# Nanobody substitutions against a Mycolicibacterium leucine-rich repeat protein

The starting design is a 123-residue nanobody that lies across a surface made mostly of strands on a leucine-rich repeat domain-containing protein from Mycolicibacterium. Every complex here is a computed model, and every binding outcome is a prediction drawn from it rather than a measurement.

Target: MEREITDLEFLRFFPKLKRFTCDMFYLKSLDGLRHLDACTELRIYKSPTRMSVQVVGELDKLEYLMLDGQTRDLSALESLPNLTTLSLGSARKLPGLDFLPRSLRSFTMNLGSITDISAIADTALETLAFFKVSGLADLSPISHLTSLRALRLHHLKEVANLPDMSALTQLTELVIDDLKKLSDTRPVLTAPNLTELAVTNLANIDPQAWEATWKTWIAQGRRPFWDQ

Starting nanobody: QVKLEESGGGSVQAGGSLRLSCAASGHILRYYDMGWFRQVPGKEREGVARILRFNDFRWYADSVRDRFTISQDNAKNTVYLQMNSLKLEDTAIYYCTLGNSYDLEDFDEPDVWGQGTQVTVSS

Numbering is sequential along each chain, not an antibody scheme. CDR1 sits near the target's C-terminal end, and its D33 forms a salt bridge with target R152. CDR2 spreads F54 and F57 over the middle strands, while framework residues Y60 and R65 reach the N-terminal end. CDR3 rests L104 on target N110 and F131. Each candidate is built on and compared with the best design so far, called the template.

Candidate 1 is Y31L/D103Y. In CDR1, Y31 lies against target V175 and A198 and makes a backbone hydrogen bond to R152; in CDR3, D103 pairs with target K132. The candidate is expected to be a much weaker binder, and it adopts no reliable pose. Losing the aromatic ring, the salt bridge or both could be responsible.

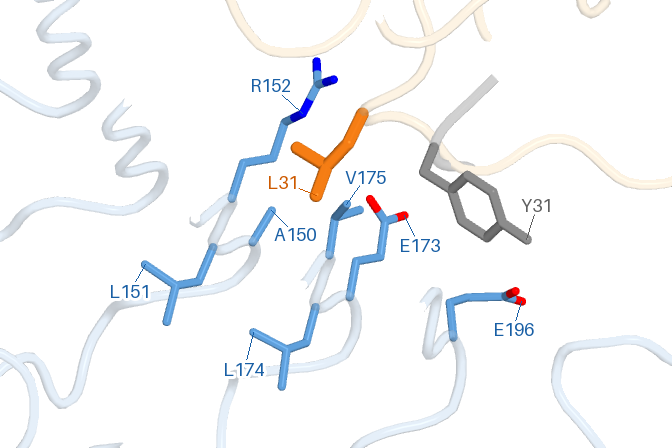
Y31L near target R152, E173 and V175, with the old side chain in gray, the new one in orange and target residues in blue. The close-ups each come from a single predicted structure, whose polar contacts are dashed; the discussion ignores those that don't recur across predictions.

Candidate 2 is N100R/Y102T, both in CDR3. N100 has no consistent partner, while Y102 leans on target H154 and D177 and bonds to H155 through its backbone. The pair is predicted to be beneficial and becomes the template. T102 keeps the backbone bond, so the ring appears dispensable, and R100 grazes target T200 and D227. A positive charge near that aspartate may help, though neither substitution is tested alone.

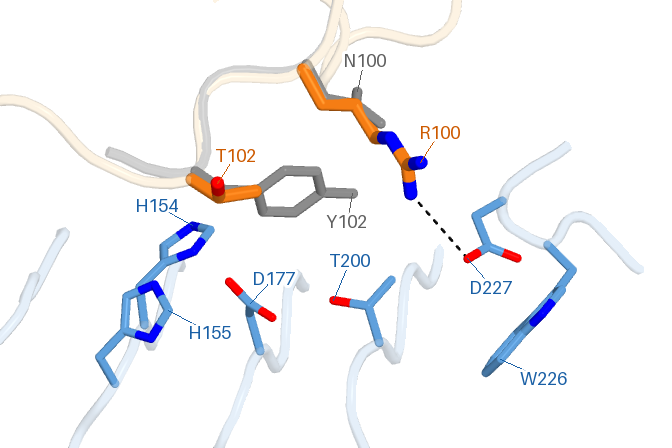
N100R/Y102T with target H154, H155, D177, T200 and D227.

Candidate 3 is R30L/N55L. In this template, R30 of CDR1 meets target E196 with a salt bridge and a backbone hydrogen bond. N55 of CDR2 hydrogen-bonds to target T108 and touches T127. The change is predicted to be neutral, so the template stays. L30 covers target E173, V175 and E196 through A198, and L55 lies on A129 and R152 with a backbone bond to S106. Binder F54, however, loses its packing on target T127, A150 and R152, so gains and losses may cancel.

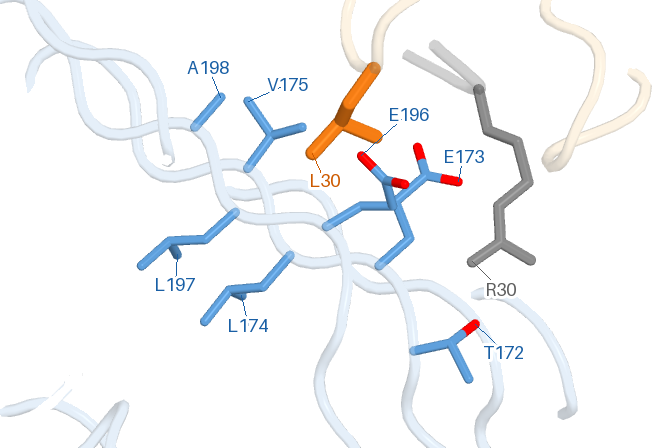
R30L with target E173, V175, E196, L197 and A198.

Candidate 4 is Y31R alone, replacing the ring that rests on target V175 and A198. This is a far poorer predicted binder, for which no dependable pose emerges. In this template, a charged side chain may be a poor cover for those nonpolar residues, especially beside binder R30 and near target R152.

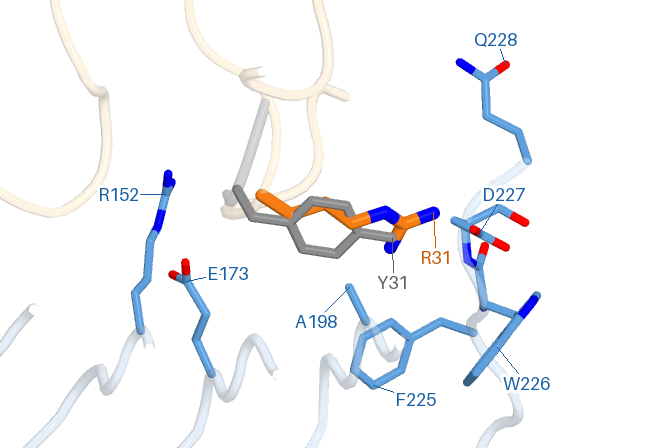
Y31R overlaid on the template's pose, with target R152, E173, A198 and W226.

Candidate 5 is S101K. This CDR3 serine only brushes target F131, R152 and H154. The substitution is predicted to be strongly deleterious, and the model does not settle on a placement. With no new contacts to inspect, one can only suggest that a long, positive side chain fits badly so near target R152.

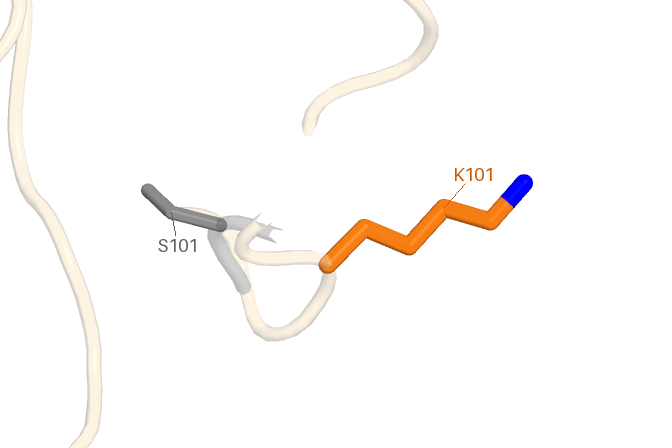
Close-up of S101K overlaid on the template's pose.

Candidate 6 is R30K/Y31R, altering both the salt bridge to target E196 and the ring on V175 and A198. It is expected to bind about as well as the template, which is retained. K30 touches target E173 and E196 and keeps the backbone bond without the salt bridge, while R31 lies along A198 and W226. The cost of Y31R thus seems to depend on its neighbor, but the contacts do not show why lysine offsets it.

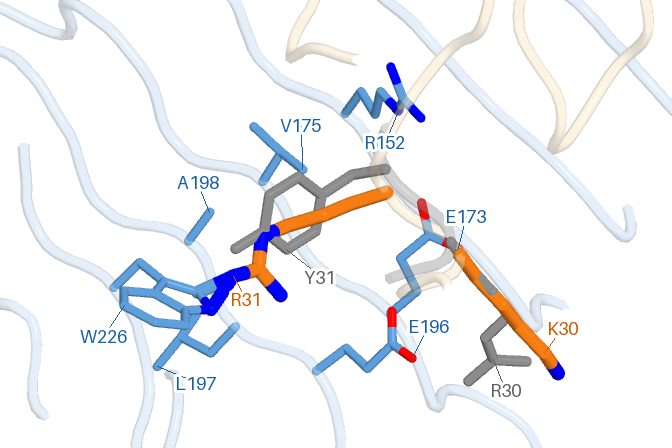
R30K/Y31R with target E173, E196, A198 and W226.

Candidate 7 is R30S, which shortens the residue paired with target E196. The result is a better predicted binder and the new template. S30 hydrogen-bonds to target E196, makes backbone bonds to R152 and E196, and touches E173. Nearby, binder H27 gains a hydrogen bond to target E196, and binder L29 reaches target F225. The salt bridge is evidently not needed, and the small side chain may let CDR1 settle closer.

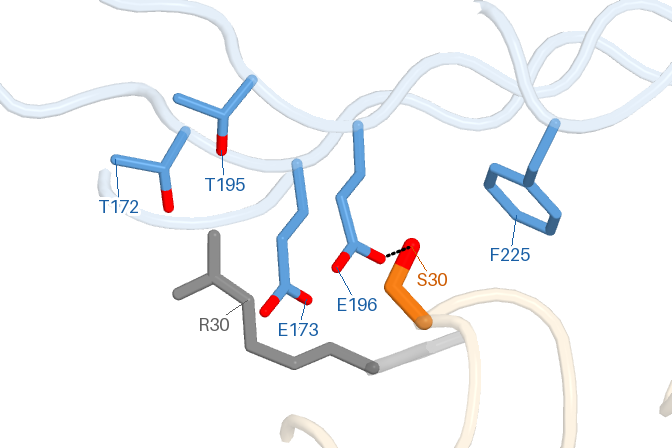
R30S with target E173, E196 and F225.

Candidate 8 is L52Y/D56E, both in CDR2. L52 makes only glancing contact with target R152, as D56 does with target Y64. Together they are predicted to be highly deleterious, leaving no trustworthy pose. Both side chains grow, so crowding is possible, but the sparse original contacts offer no firm explanation.

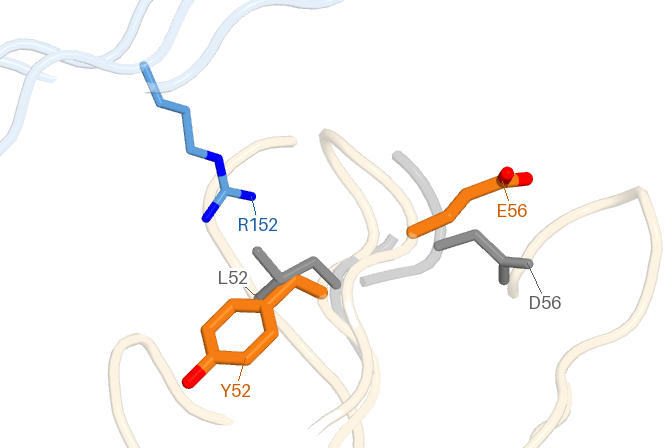
L52Y/D56E overlaid on the template's pose, with target R152.

Candidate 9 is Y32W/N55V. Y32 of CDR1 skims target F225, and N55 holds its hydrogen bond to target T108. A much weaker binder is expected. W32 finds no steady partner, and V55 trades the T108 bond for a backbone bond to S106. The contacts recently gained by binder H27 and L29 disappear, as does a backbone bond from binder F54 to target R149, suggesting that both loops are disturbed.

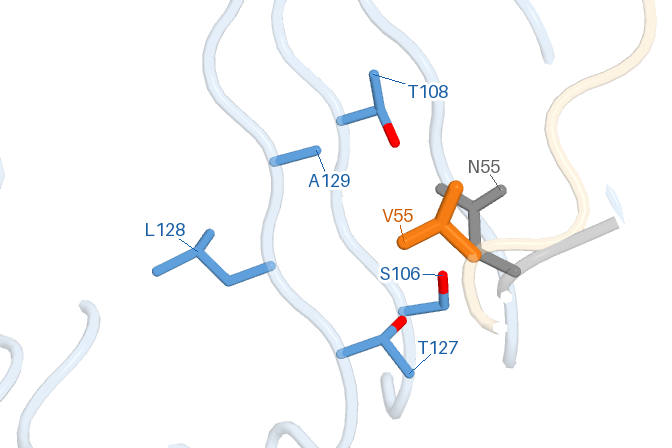
N55V with target S106, T108 and T127.

Candidate 10 is S30H/W59M. S30 is bonded to target R152 and E196, and W59 of CDR2 rests on target Y45. This candidate is expected to be a stronger binder and takes over as the template. H30 keeps the backbone bond to target R152, packs against E173, E196, L197 and A198, and hydrogen-bonds to the backbone of L174 and E196. M59 has no steady contact. Binder F57 and E105 pick up packing on target T108 and L111, respectively, while the H27 and L29 contacts go and Y31 leaves target V175. Histidine's mix of packing and hydrogen bonding is a plausible source of the gain, though W59M may contribute.

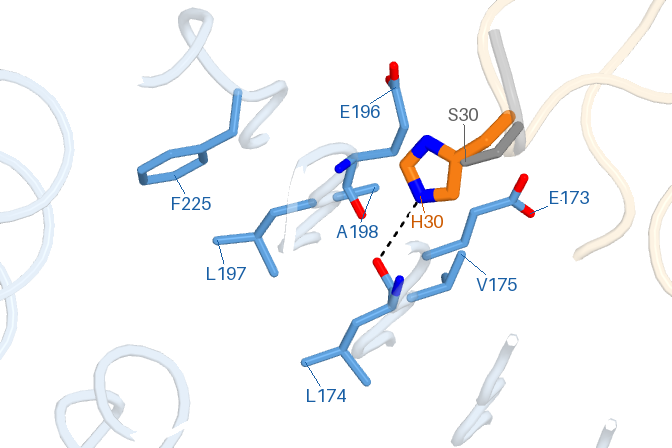
S30H with target E173, L174, E196, L197 and A198.

Candidate 11 is S101Y/D103W. S101 lightly touches target F131, R152 and H154, and D103 supplies the salt bridge to K132. The pair gives a poorer predicted binder. Y101 gains little contact for its size, W103 lies against target K132 and H155, and binder Y31 loses its contact with target W226. The added packing probably does not repay the lost charge pair, although bulk at 101 could also matter.

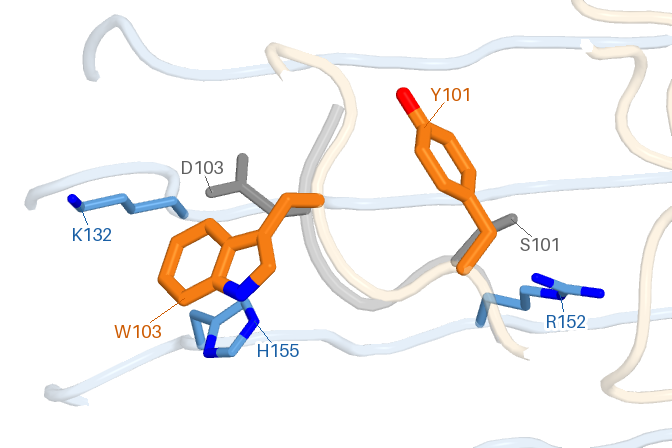
S101Y/D103W with target K132, R152 and H155.

Candidate 12 is L52V/D56R. Here L52 just reaches target F131, and D56 just reaches target Y64. The change is predicted to be severely deleterious. R56 does form a salt bridge with target E41, and V52 grazes R152, but binder H30 loses its bond to target L174 and its packing on A198. Binder Y31 also shifts from target W226 to V175. A new charge pair in CDR2 seems unable to make up for a loosened CDR1.

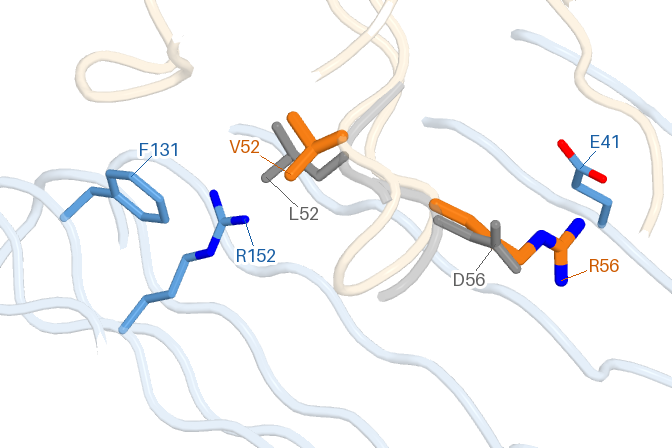
L52V/D56R with target E41, F131 and R152.

Candidate 13 is H30K/L104D. H30 holds the target strands around L174 and E196, and L104 covers target N110 and F131. This is a much poorer predicted binder, with no credible pose. Placing a carboxylate against a phenyl ring is likely costly. Lysine at 30 is tolerated in candidate 6, but here it displaces histidine's network, so either substitution may be at fault.

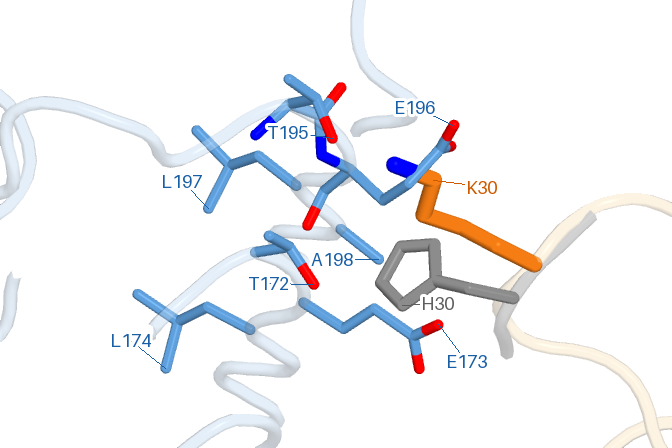
H30K overlaid on the template's pose, with target E173, L174 and E196.

Candidate 14 is D33N/N55G. D33 pairs with target R152, and N55 bonds to target T108. The candidate is expected to be a far weaker binder, and it docks differently. N33 has no consistent contact, and G55 hardly reaches T108. Removing two polar anchors together may leave too little to fix the original orientation.

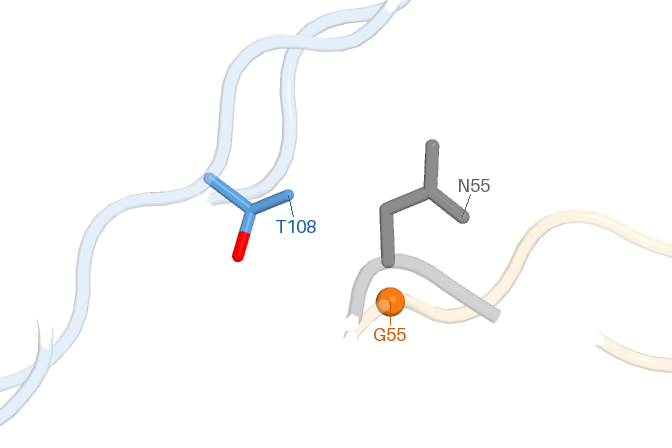
N55G near target T108, with the template overlaid on the candidate's pose.

Candidate 15 is S101R, again replacing the serine that skirts target F131, R152 and H154. It is predicted to be deleterious, though less so than lysine is in the earlier template. R101 makes a backbone hydrogen bond to target R152, with no gain from its side chain. Since lysine, arginine and the tyrosine-containing pair all fare worse, this position probably favors a small residue.

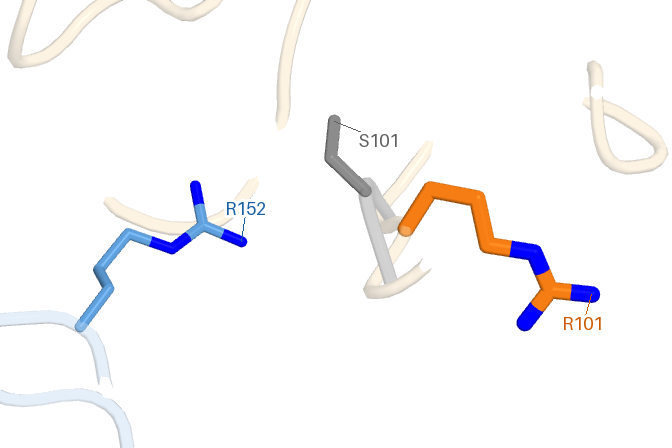
S101R with target R152.

Candidate 16 is N55I/R58I. N55 bonds to target T108, while R58 of CDR2 pairs with target E41 close to the like-charged R43. The outcome is a far poorer predicted binder. I55 packs on target T127, A129 and F131, but I58 only brushes R43 and Y64. Binder H30 loses its bonds to target R152 and L174 and its packing on L197. Nonpolar contact, even with small gains in CDR3, apparently cannot replace these polar links.

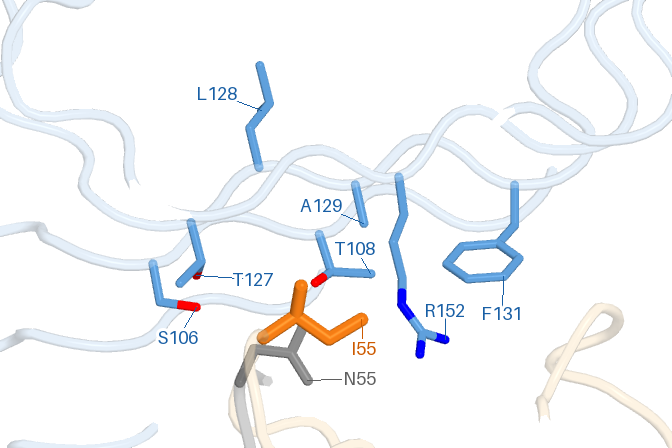
N55I with target T108, T127, A129 and F131.

Candidate 17 is H27Y/H30N, both in CDR1. H27 is at the edge of target R223, whereas H30 packs and hydrogen-bonds around target L174 and E196. The pair is predicted to be strongly deleterious. Y27 has no steady partner, and N30 merely rests on target R152. Binder Y31 gains contact with target H154 and V175, but binder F57 leaves target T108. Loss of the H30 network is the likeliest cause, although it is not isolated.

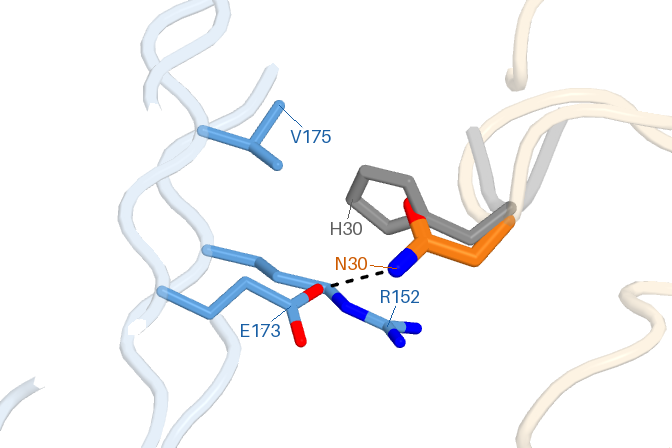
H30N near target R152, E173 and V175, with the template overlaid on the candidate's pose.

The best design overall is candidate 10, which carries R30H/W59M/N100R/Y102T relative to the start. It is expected to be a much stronger binder than the starting nanobody, and its interface is modeled with confidence.

Final nanobody: QVKLEESGGGSVQAGGSLRLSCAASGHILHYYDMGWFRQVPGKEREGVARILRFNDFRMYADSVRDRFTISQDNAKNTVYLQMNSLKLEDTAIYYCTLGRSTDLEDFDEPDVWGQGTQVTVSS

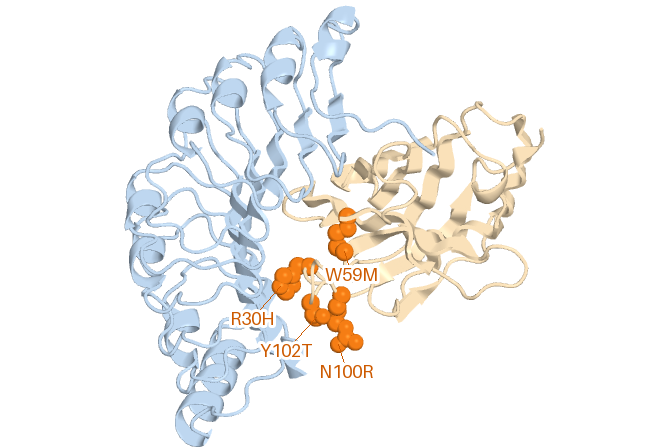
The final complex, with the target in pale blue, the nanobody in pale orange and side chains that differ from the start as orange spheres.

The predictions favor a CDR1 seated closely on the target's C-terminal strands. Binder position 30 does best with histidine, which both packs and bonds to the target backbone at L174 and E196; serine also improves on arginine. Beside it, the models favor tyrosine at 31 on target A198 and W226, and aspartate at 33 facing R152.

In CDR2, the best model keeps F54 and F57 on the middle strands, N55 bonded to target T108 and R58 paired with target E41. Framework Y60 rests on target R43, and framework R65 pairs with target D23. In CDR3, it has R100 on target W226 and Q228, a small S101, an acidic D103 for target K132, a nonpolar L104 for target F131, and E105 bonded to target N110. Aromatic rings at binder positions 59 and 102 appear unnecessary.

The predictions disfavor large or positive residues at 101 and Y31R on its own. With less certainty, since the evidence comes from paired substitutions, they also disfavor removing the salt bridges at 33, 58 and 103, putting a charge at 104, or altering 52 and 56 together.